The target was a MoaD/ThiS family protein from the Terrabacteria group.

Target sequence: MAQFRIPGPLRRLSDGQVTVPVEAADLASAIDALDARYPGFRDRLLDEKGELRQFVNVYVNDEDVRLGAGLRAKVGSDDEIAIVPAVAGGTGAISPSVRQRGFRHLNNPGFCTVATPGINSRQWGDAG

Starting minibinder sequence: SSEELEEQRFEFLVVAQDLYNKKYGKEKGLSPADQHRIYIRFVRNNEEARKTVMKETGLSEEAIEKIFKLAQ

Predicted complex (target, then binder):
């Protein structure tokens, strides 16, 4: 059986288990089997479109599945499926230089900062 | 409590991302830090989103304020 390695932020869903064995032929089926055993995993790993969330990385035998077949990545006996959240806790990525380097045009009109610095303070959370 | 805060932040991101994407569409090419900043600003600046996140995650106001500080 393949083994899911459950990260700390998700261990409540697996009742504290660090590893969860599953039988599946690919990652998509493995996630479904994990969710059937511990409800809630699919919703945390996949977005509404059924795609792997951008802040969740999945490695099969230490290889990032996005560099290969993604959810169709094959999974066999003795394989390790590592779930690794890309949560940037404590990085402090709110510096002005980070904002200047490309944050201002995220294809999101509600967050556009071009030419409205004083008016957009409410959109930035009152400098809070 | 460090593990609990990480769990709470992850749950926040799941709900916040779903709400953000429903309203604005999925952003592409964002670093993890940029994603957290965008979702946190969205929730801070949108009272309806904040209420929905709190309801769906069960997070208290205090917990959400801690998550906001982690993105600083």
């Amino acid at each position: 059986m393949a083994q899911f390695r459950i990260p700390g932020p998700l261990r409540r869903l697996s009742d504290g288990q660090v590893t969860v064995p599953v039988e599946a032929a690919d990652l998509a089926s493995a996630i479904d089997a994990l969710d059937a055993r511990y409800p809630g995993f699919r919703d945390r790993l996949l977005d509404e479109k059924g795609e792997l969330r951008q802040f969740v990385n999945v490695y099969v035998n230490d290889e990032d599945v996005r560099l290969g077949a993604g959810l169709r990545a094959k999974v066999g006996s003795d394989d390790e499926i590592a779930i690794v959240p890309a949560v940037a806790g404590g990085t402090g990525a709110i510096s002005p230089s980070v904002r200047q380097r490309g944050f201002r045009h995220l294809n999101n009109p509600g967050f556009c900062t071009v030419a409205t610095p004083g008016i957009n303070s409410r959109q930035w959370g009152d400098a809070g | 409590s460090s593990e609990e805060l990480e769990e709470q932040r992850f749950e926040f991101l799941v709900v916040a991302q779903d709400l953000y994407n429903k309203k604005y569409g999925k952003e592409k090419g964002l670093s993890p830090a940029d994603q957290h900043r965008i979702y946190i600003r969205f929730v801070r600046n949108n009272e309806e989103a904040r209420k929905t996140v709190m309801k769906e995650t069960g997070l208290s106001e205090e917990a959400i304020e801690k998550i906001f500080k982690l993105a600083q």

Every structure and binding outcome here is a computed prediction, not a measurement.

The first candidate, I38L, was predicted to bind more tightly than the starting design and became the reference, the design that subsequent mutations were built on and compared with. Neither isoleucine nor leucine at this helix 2 position kept a steady contact with the target. The pose shifted, however, and binder Q35 gained a hydrogen bond to target Q54, so the benefit may have been indirect.

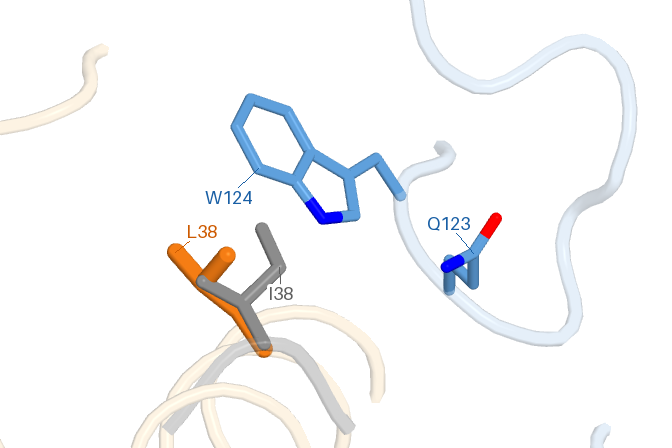
I38L near target Q123 and W124, with the old binder laid onto the new pose; old side chains are gray, new ones orange and target residues blue. Only one of the repeated predictions is pictured each time, with dashes for its possible hydrogen bonds; the discussion ignores those that don't recur across predictions.

P32A, also in helix 2, left predicted binding about the same, and the reference stayed. Alanine rested against target F55 and A86 just as proline had, which suggested that either small nonpolar residue could serve there.

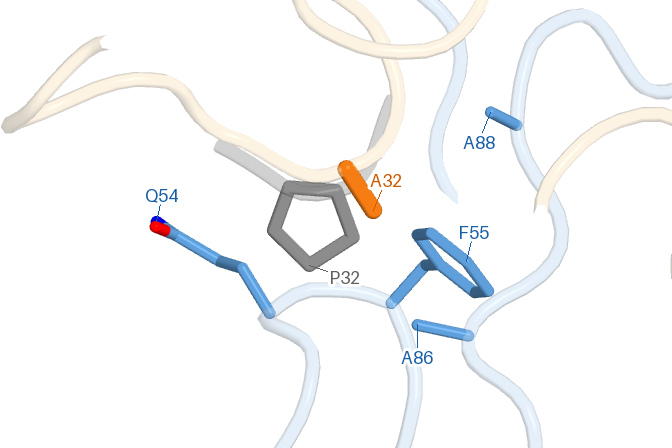
P32A with target Q54, F55, A86 and A88.

Q17D, in helix 1, was expected to help and was carried forward. Glutamine had hydrogen-bonded to target R53, whereas aspartate formed a salt bridge with it and still lay against target F55. Pairing a negative charge with the arginine probably contributed. As the pose adjusted, backbone hydrogen bonds also appeared from binder V14 to target R53 and from binder E27 to target Q54, and binder K26 settled against that same glutamine.

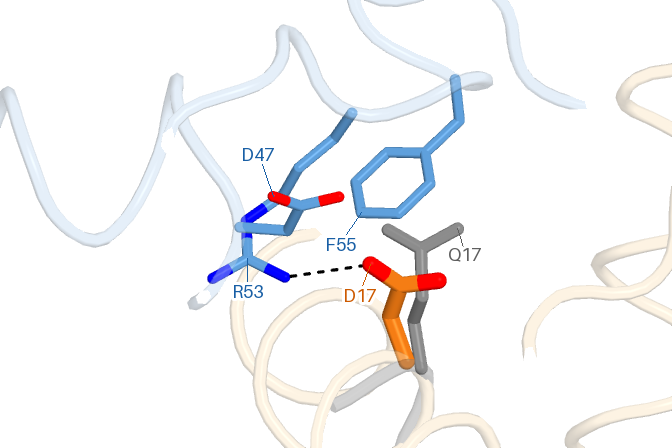
Q17D with target D47, R53 and F55, the old binder overlaid on the new pose.

The candidate combining E11D, E27T and R41W was expected to be a weaker binder and was dropped. In helix 1, D11 kept the salt bridge to target R44. In the loop, T27 kept the backbone hydrogen bond to target Q54 and added further hydrogen bonding to it. Position 41 in helix 2 had no stable contact before or after. These contacts did not explain the decline.

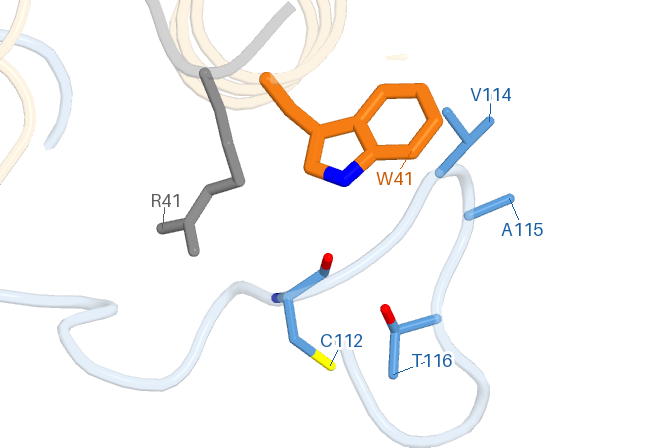
R41W with target C112, V114, A115 and T116.

Together, R9I, D18N and K23E made little difference to predicted binding and were not kept. All lay in helix 1. I9 still touched target V87 but lacked the arginine's hydrogen bond to the backbone of target A88. N18 traded a salt bridge with target R53 for a hydrogen bond, while removing a negative charge from beside target E48, so a lost attraction and a relieved repulsion may have offset each other. Position 23 had no lasting contact either way.

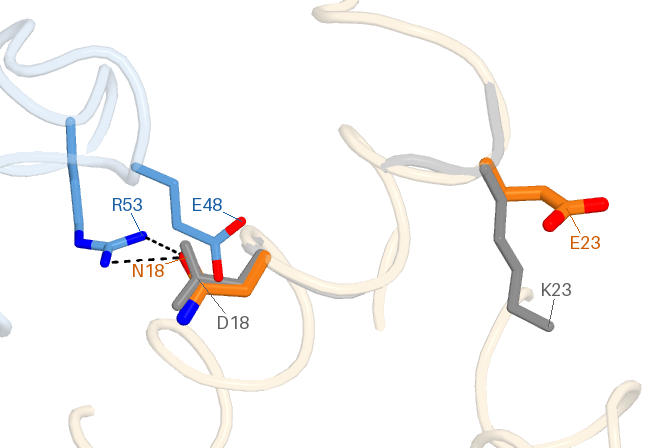
D18N and K23E with target E48 and R53, the old binder overlaid on the new pose.

P32A came up again, now alongside D17, and was expected neither to help nor to hurt. Proline had touched target A86, and alanine touched both that residue and target F55. Elsewhere, binder E11 leaned against target R44 and binder D18 came near the like-charged target D43. The reference was unchanged.

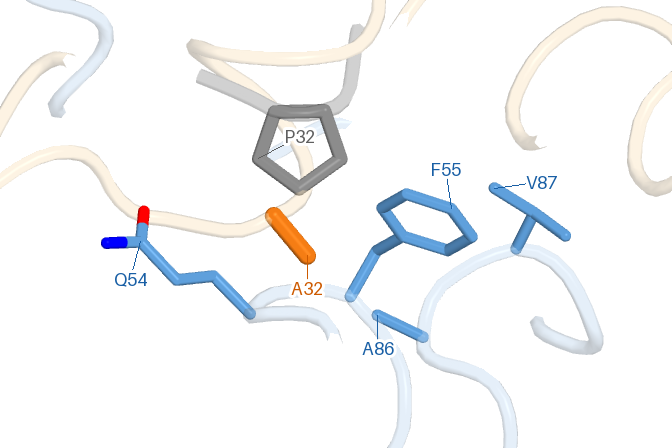
P32A with target Q54, F55, A86 and V87.

A candidate carrying F10R, D17N, Y20M and L38R was predicted to bind far more weakly and was discarded. It could not be placed reliably on the target, so its new contacts were unknown. In the reference, F10 of helix 1 had nestled among target P9, L10, R44, F55, V56 and P85. Arginine would plausibly suit that largely nonpolar patch poorly, and D17N also removed the charge that paired with target R53, but no single mutation could be blamed.

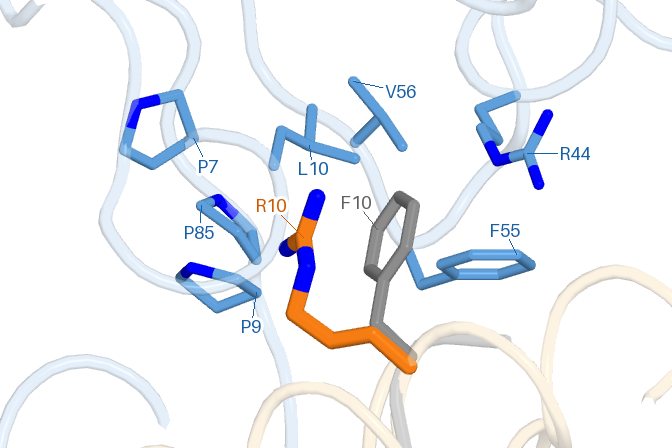
F10R laid onto the earlier design's pose, with target P7, P9, L10, R44, F55, V56 and P85.

The set E7K, R9E, Y20F and K26L was expected to hurt and was not adopted. In helix 1, K7 put a positive charge beside target R12, where glutamate had formed a salt bridge. In the loop, L26 gave up the lysine's salt bridges to target D47 and E51 and only grazed the surface. E9 hydrogen-bonded to the backbone of target A88 and G89, and position 20 remained without a steady contact. The lost charge pairs were a likely cause, though this candidate did not isolate them.

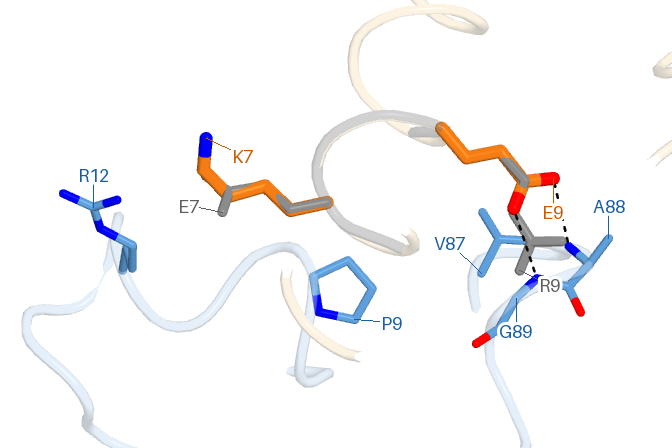
E7K and R9E with target P9, R12, V87, A88 and G89, the old binder overlaid on the new pose.

With K22R, P32A, Y39R and N46H, the design was expected to be a stronger binder, and all four entered the reference. Both arginines found partners where their predecessors had none: R22 in helix 1 formed a salt bridge with target E48, and R39 in helix 2 hydrogen-bonded to target Q54. Position 32 moved from target A86 to F55, and loop residue H46 made no consistent contact. Since P32A alone had been neutral, arginine's reach toward the target's polar loop was a reasonable, if unproven, explanation.

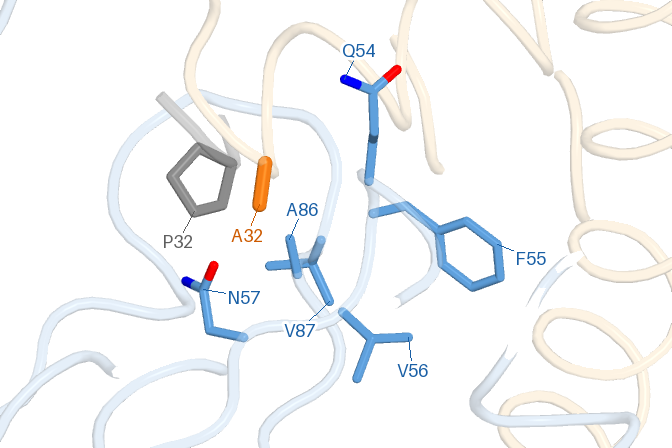
P32A with target Q54, F55, V56, N57, A86 and V87.

Y20F alone was predicted to bind more weakly, so tyrosine stayed. Neither ring at this helix 1 position engaged the target steadily, although the pose shifted and binder V14 gained contact with target F55. The hydroxyl may have mattered within the binder, but the interface offered no clear explanation.

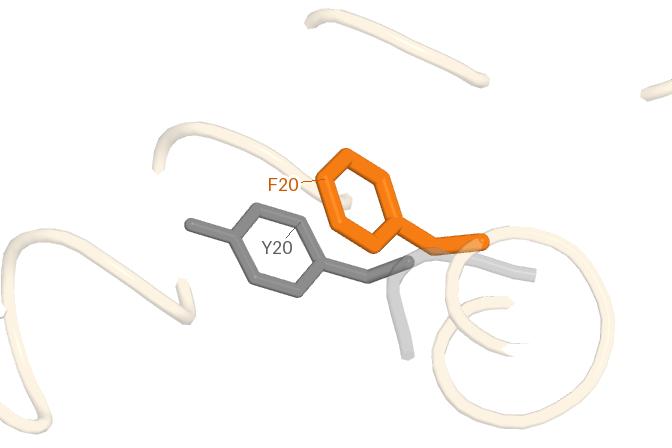
Y20F, with no target residue close enough to be drawn.

E11N was expected to hurt considerably and was rejected. The glutamate's salt bridge to target R44 became a hydrogen bond from a neutral amide, and in the shifted pose binder H36 no longer lay against target A88. This single mutation suggested that negative charge mattered at position 11. Charge was no guarantee, though, since the earlier candidate containing D11 had kept the bridge and still fared worse.

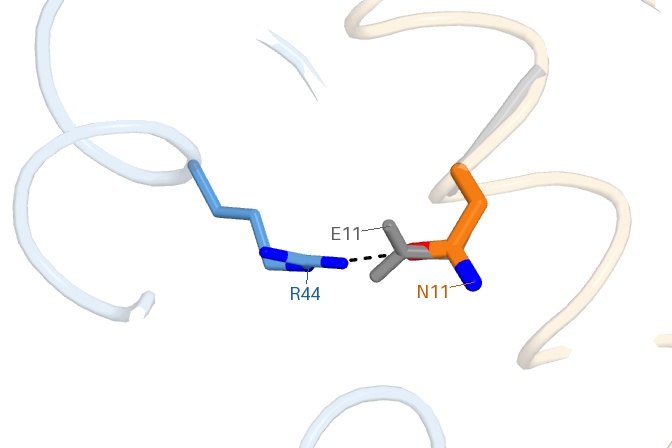
E11N with target R44, the old binder overlaid on the new pose.

The combination of L13I, V14L, L30N and Q35Y was expected to give a much weaker binder, and the reference held. In helix 1, I13 stayed on target F55, while L14 pressed against target R44, R53 and F55 but lacked the valine's backbone hydrogen bond to R53. In helix 2, Y35 added a hydrogen bond to target Q54 and contact with F55. Loop position 30 had no steady partner, and binder K26 lost its contact with target Q54. The bulkier residues at 14 and 35 may have nudged the binder out of a better fit despite their added contacts.

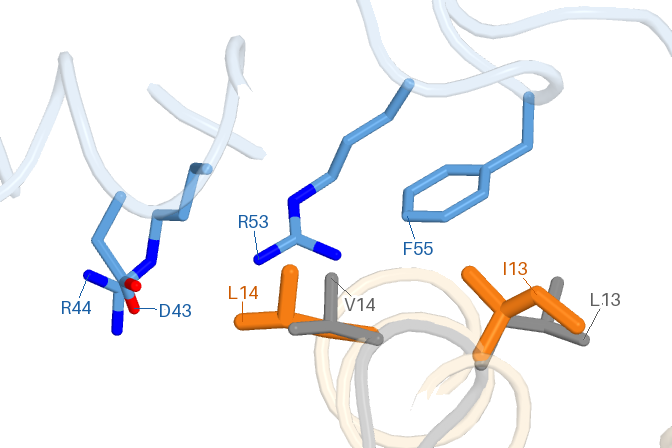
V14L and L13I with target D43, R44, R53 and F55, the old binder overlaid on the new pose.

E7L was predicted to bind much more weakly and was set aside. Leucine touched target P9 and R12 but could not reproduce the glutamate's salt bridge to R12, and the binder adopted a different pose. That charge pair may have helped to position helix 1.

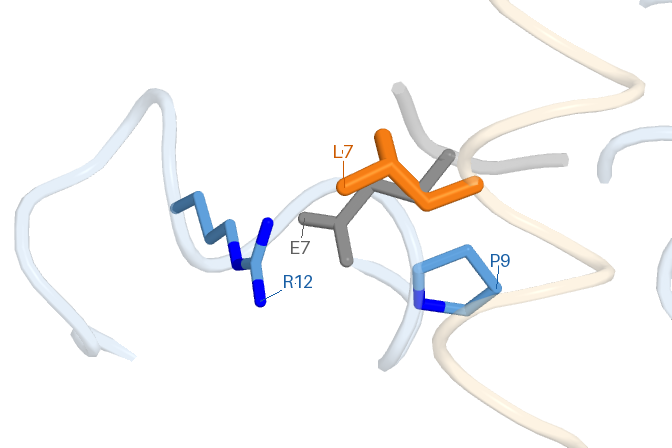
E7L with target P9 and R12.

A candidate with A32P, H36L and T52A was expected to be a weaker binder and was not kept. The restored proline only brushed target F55 and nearby residues, where alanine had sat against that ring. In helix 2, L36 still touched target A86, V87 and A88 but lost the histidine's hydrogen bonds to the backbone of A86 and A88. Position 52 in helix 3 had no stable contact. Helix 2 may have seated less well, but the individual effects could not be separated.

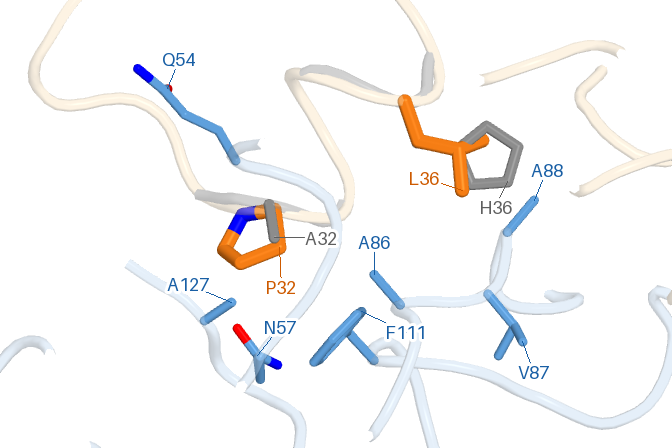
H36L and A32P with target Q54, N57, A86, V87 and A88, the old binder overlaid on the new pose.

E7A was expected to hurt, and glutamate was retained. Alanine touched target P9 but lost both the packing and the salt bridge with target R12. Lysine, leucine and alanine at position 7 had now each appeared in a candidate with weaker predicted binding, consistent with a preference for an acid opposite that arginine.

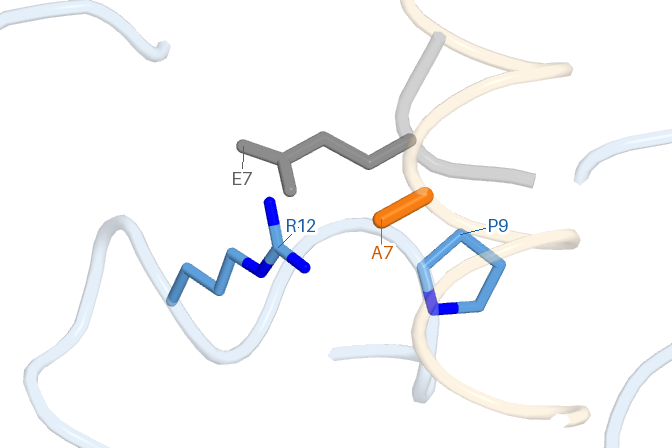
E7A with target P9 and R12.

The candidate bearing E27P, K28P and H36A was predicted to bind more tightly and became the reference. P27 preserved the backbone hydrogen bond to target Q54, and position 28 still had no steady contact. A36 gave up the histidine's hydrogen bonds and packing along target A86 to A88, only skimming target F55 and A86, while binder R9 regained contact with target V87. The prolines may have stiffened the loop in a suitable shape, although no mutation was isolated. The histidine's hydrogen bonds appeared dispensable here, so their loss alone was a doubtful explanation for the earlier result with L36.

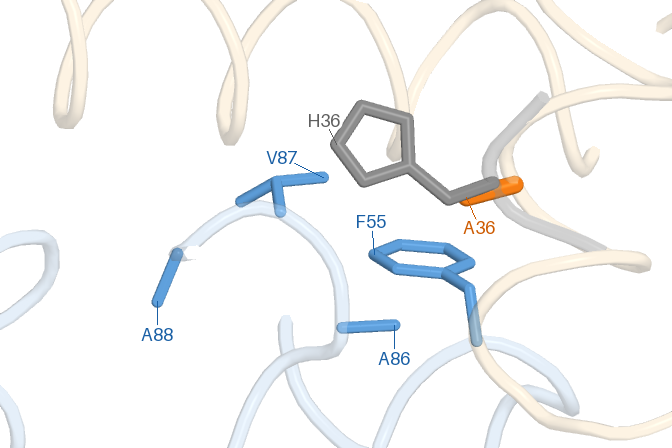
H36A with target F55, A86, V87 and A88.

F10M, N21Y and R39P together were predicted to weaken binding greatly and were not carried forward. No trustworthy pose emerged. Methionine replaced the aromatic ring that had occupied the target's nonpolar patch, and tyrosine added bulk where N21 in helix 1 had just grazed target D47. Proline removed the side chain that bonded to target Q54 and could have distorted helix 2. Any of these might have contributed.

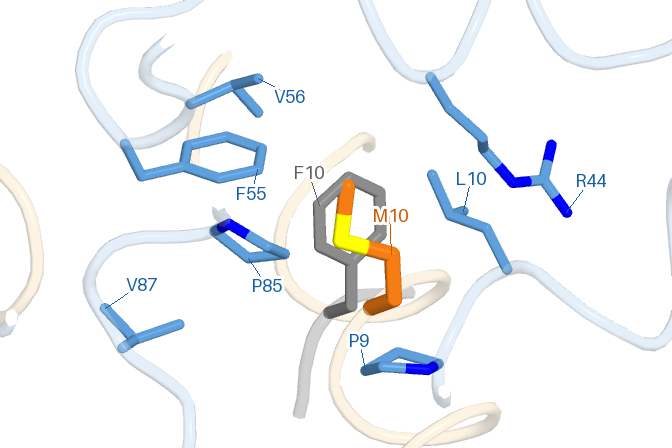
F10M with target P9, L10, R44, F55, V56, P85 and V87.

The best design overall was the reference that emerged from E27P, K28P and H36A, which also carried I38L, Q17D, K22R, P32A, Y39R and N46H. Its interface was modelled with confidence, and it was predicted to bind far more tightly than the starting design.

Final sequence: SSEELEEQRFEFLVVADDLYNRKYGKPPGLSAADQARLRIRFVRNHEEARKTVMKETGLSEEAIEKIFKLAQ

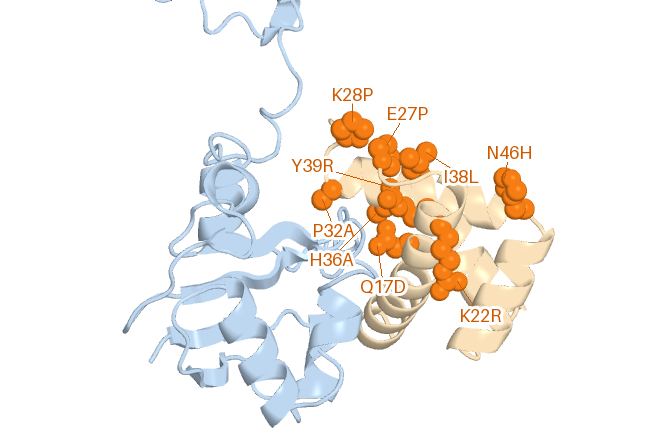
The final complex, with the target pale blue, the binder pale orange and side chains that differ from the start as orange spheres.

The predictions favored a nonpolar center surrounded by matched charges, carried mostly by helix 1. Binder F10 sat among target P9, L10, R44, F55, V56 and P85, supported by binder L13 and a small residue at 32 on target F55, and by a compact V14 on target R44. Around that center, they favored acids facing the target's arginines: binder E7 with R12, E11 with R44, and D17 with R53, while D18 appeared more negotiable. Basic residues suited the target's acidic loop, with binder R22 meeting E48 and binder K26 meeting D47 and E51. Target Q54 was held by the binder's backbone at P27 and by binder Q35 and R39.

The predictions argued most directly against removing the charge at binder positions 7 or 11, or the hydroxyl of Y20. Replacing binder F10 or K26, enlarging positions 14 and 35, and putting proline at 39 also looked unfavorable, though those warnings came only from candidates with several mutations.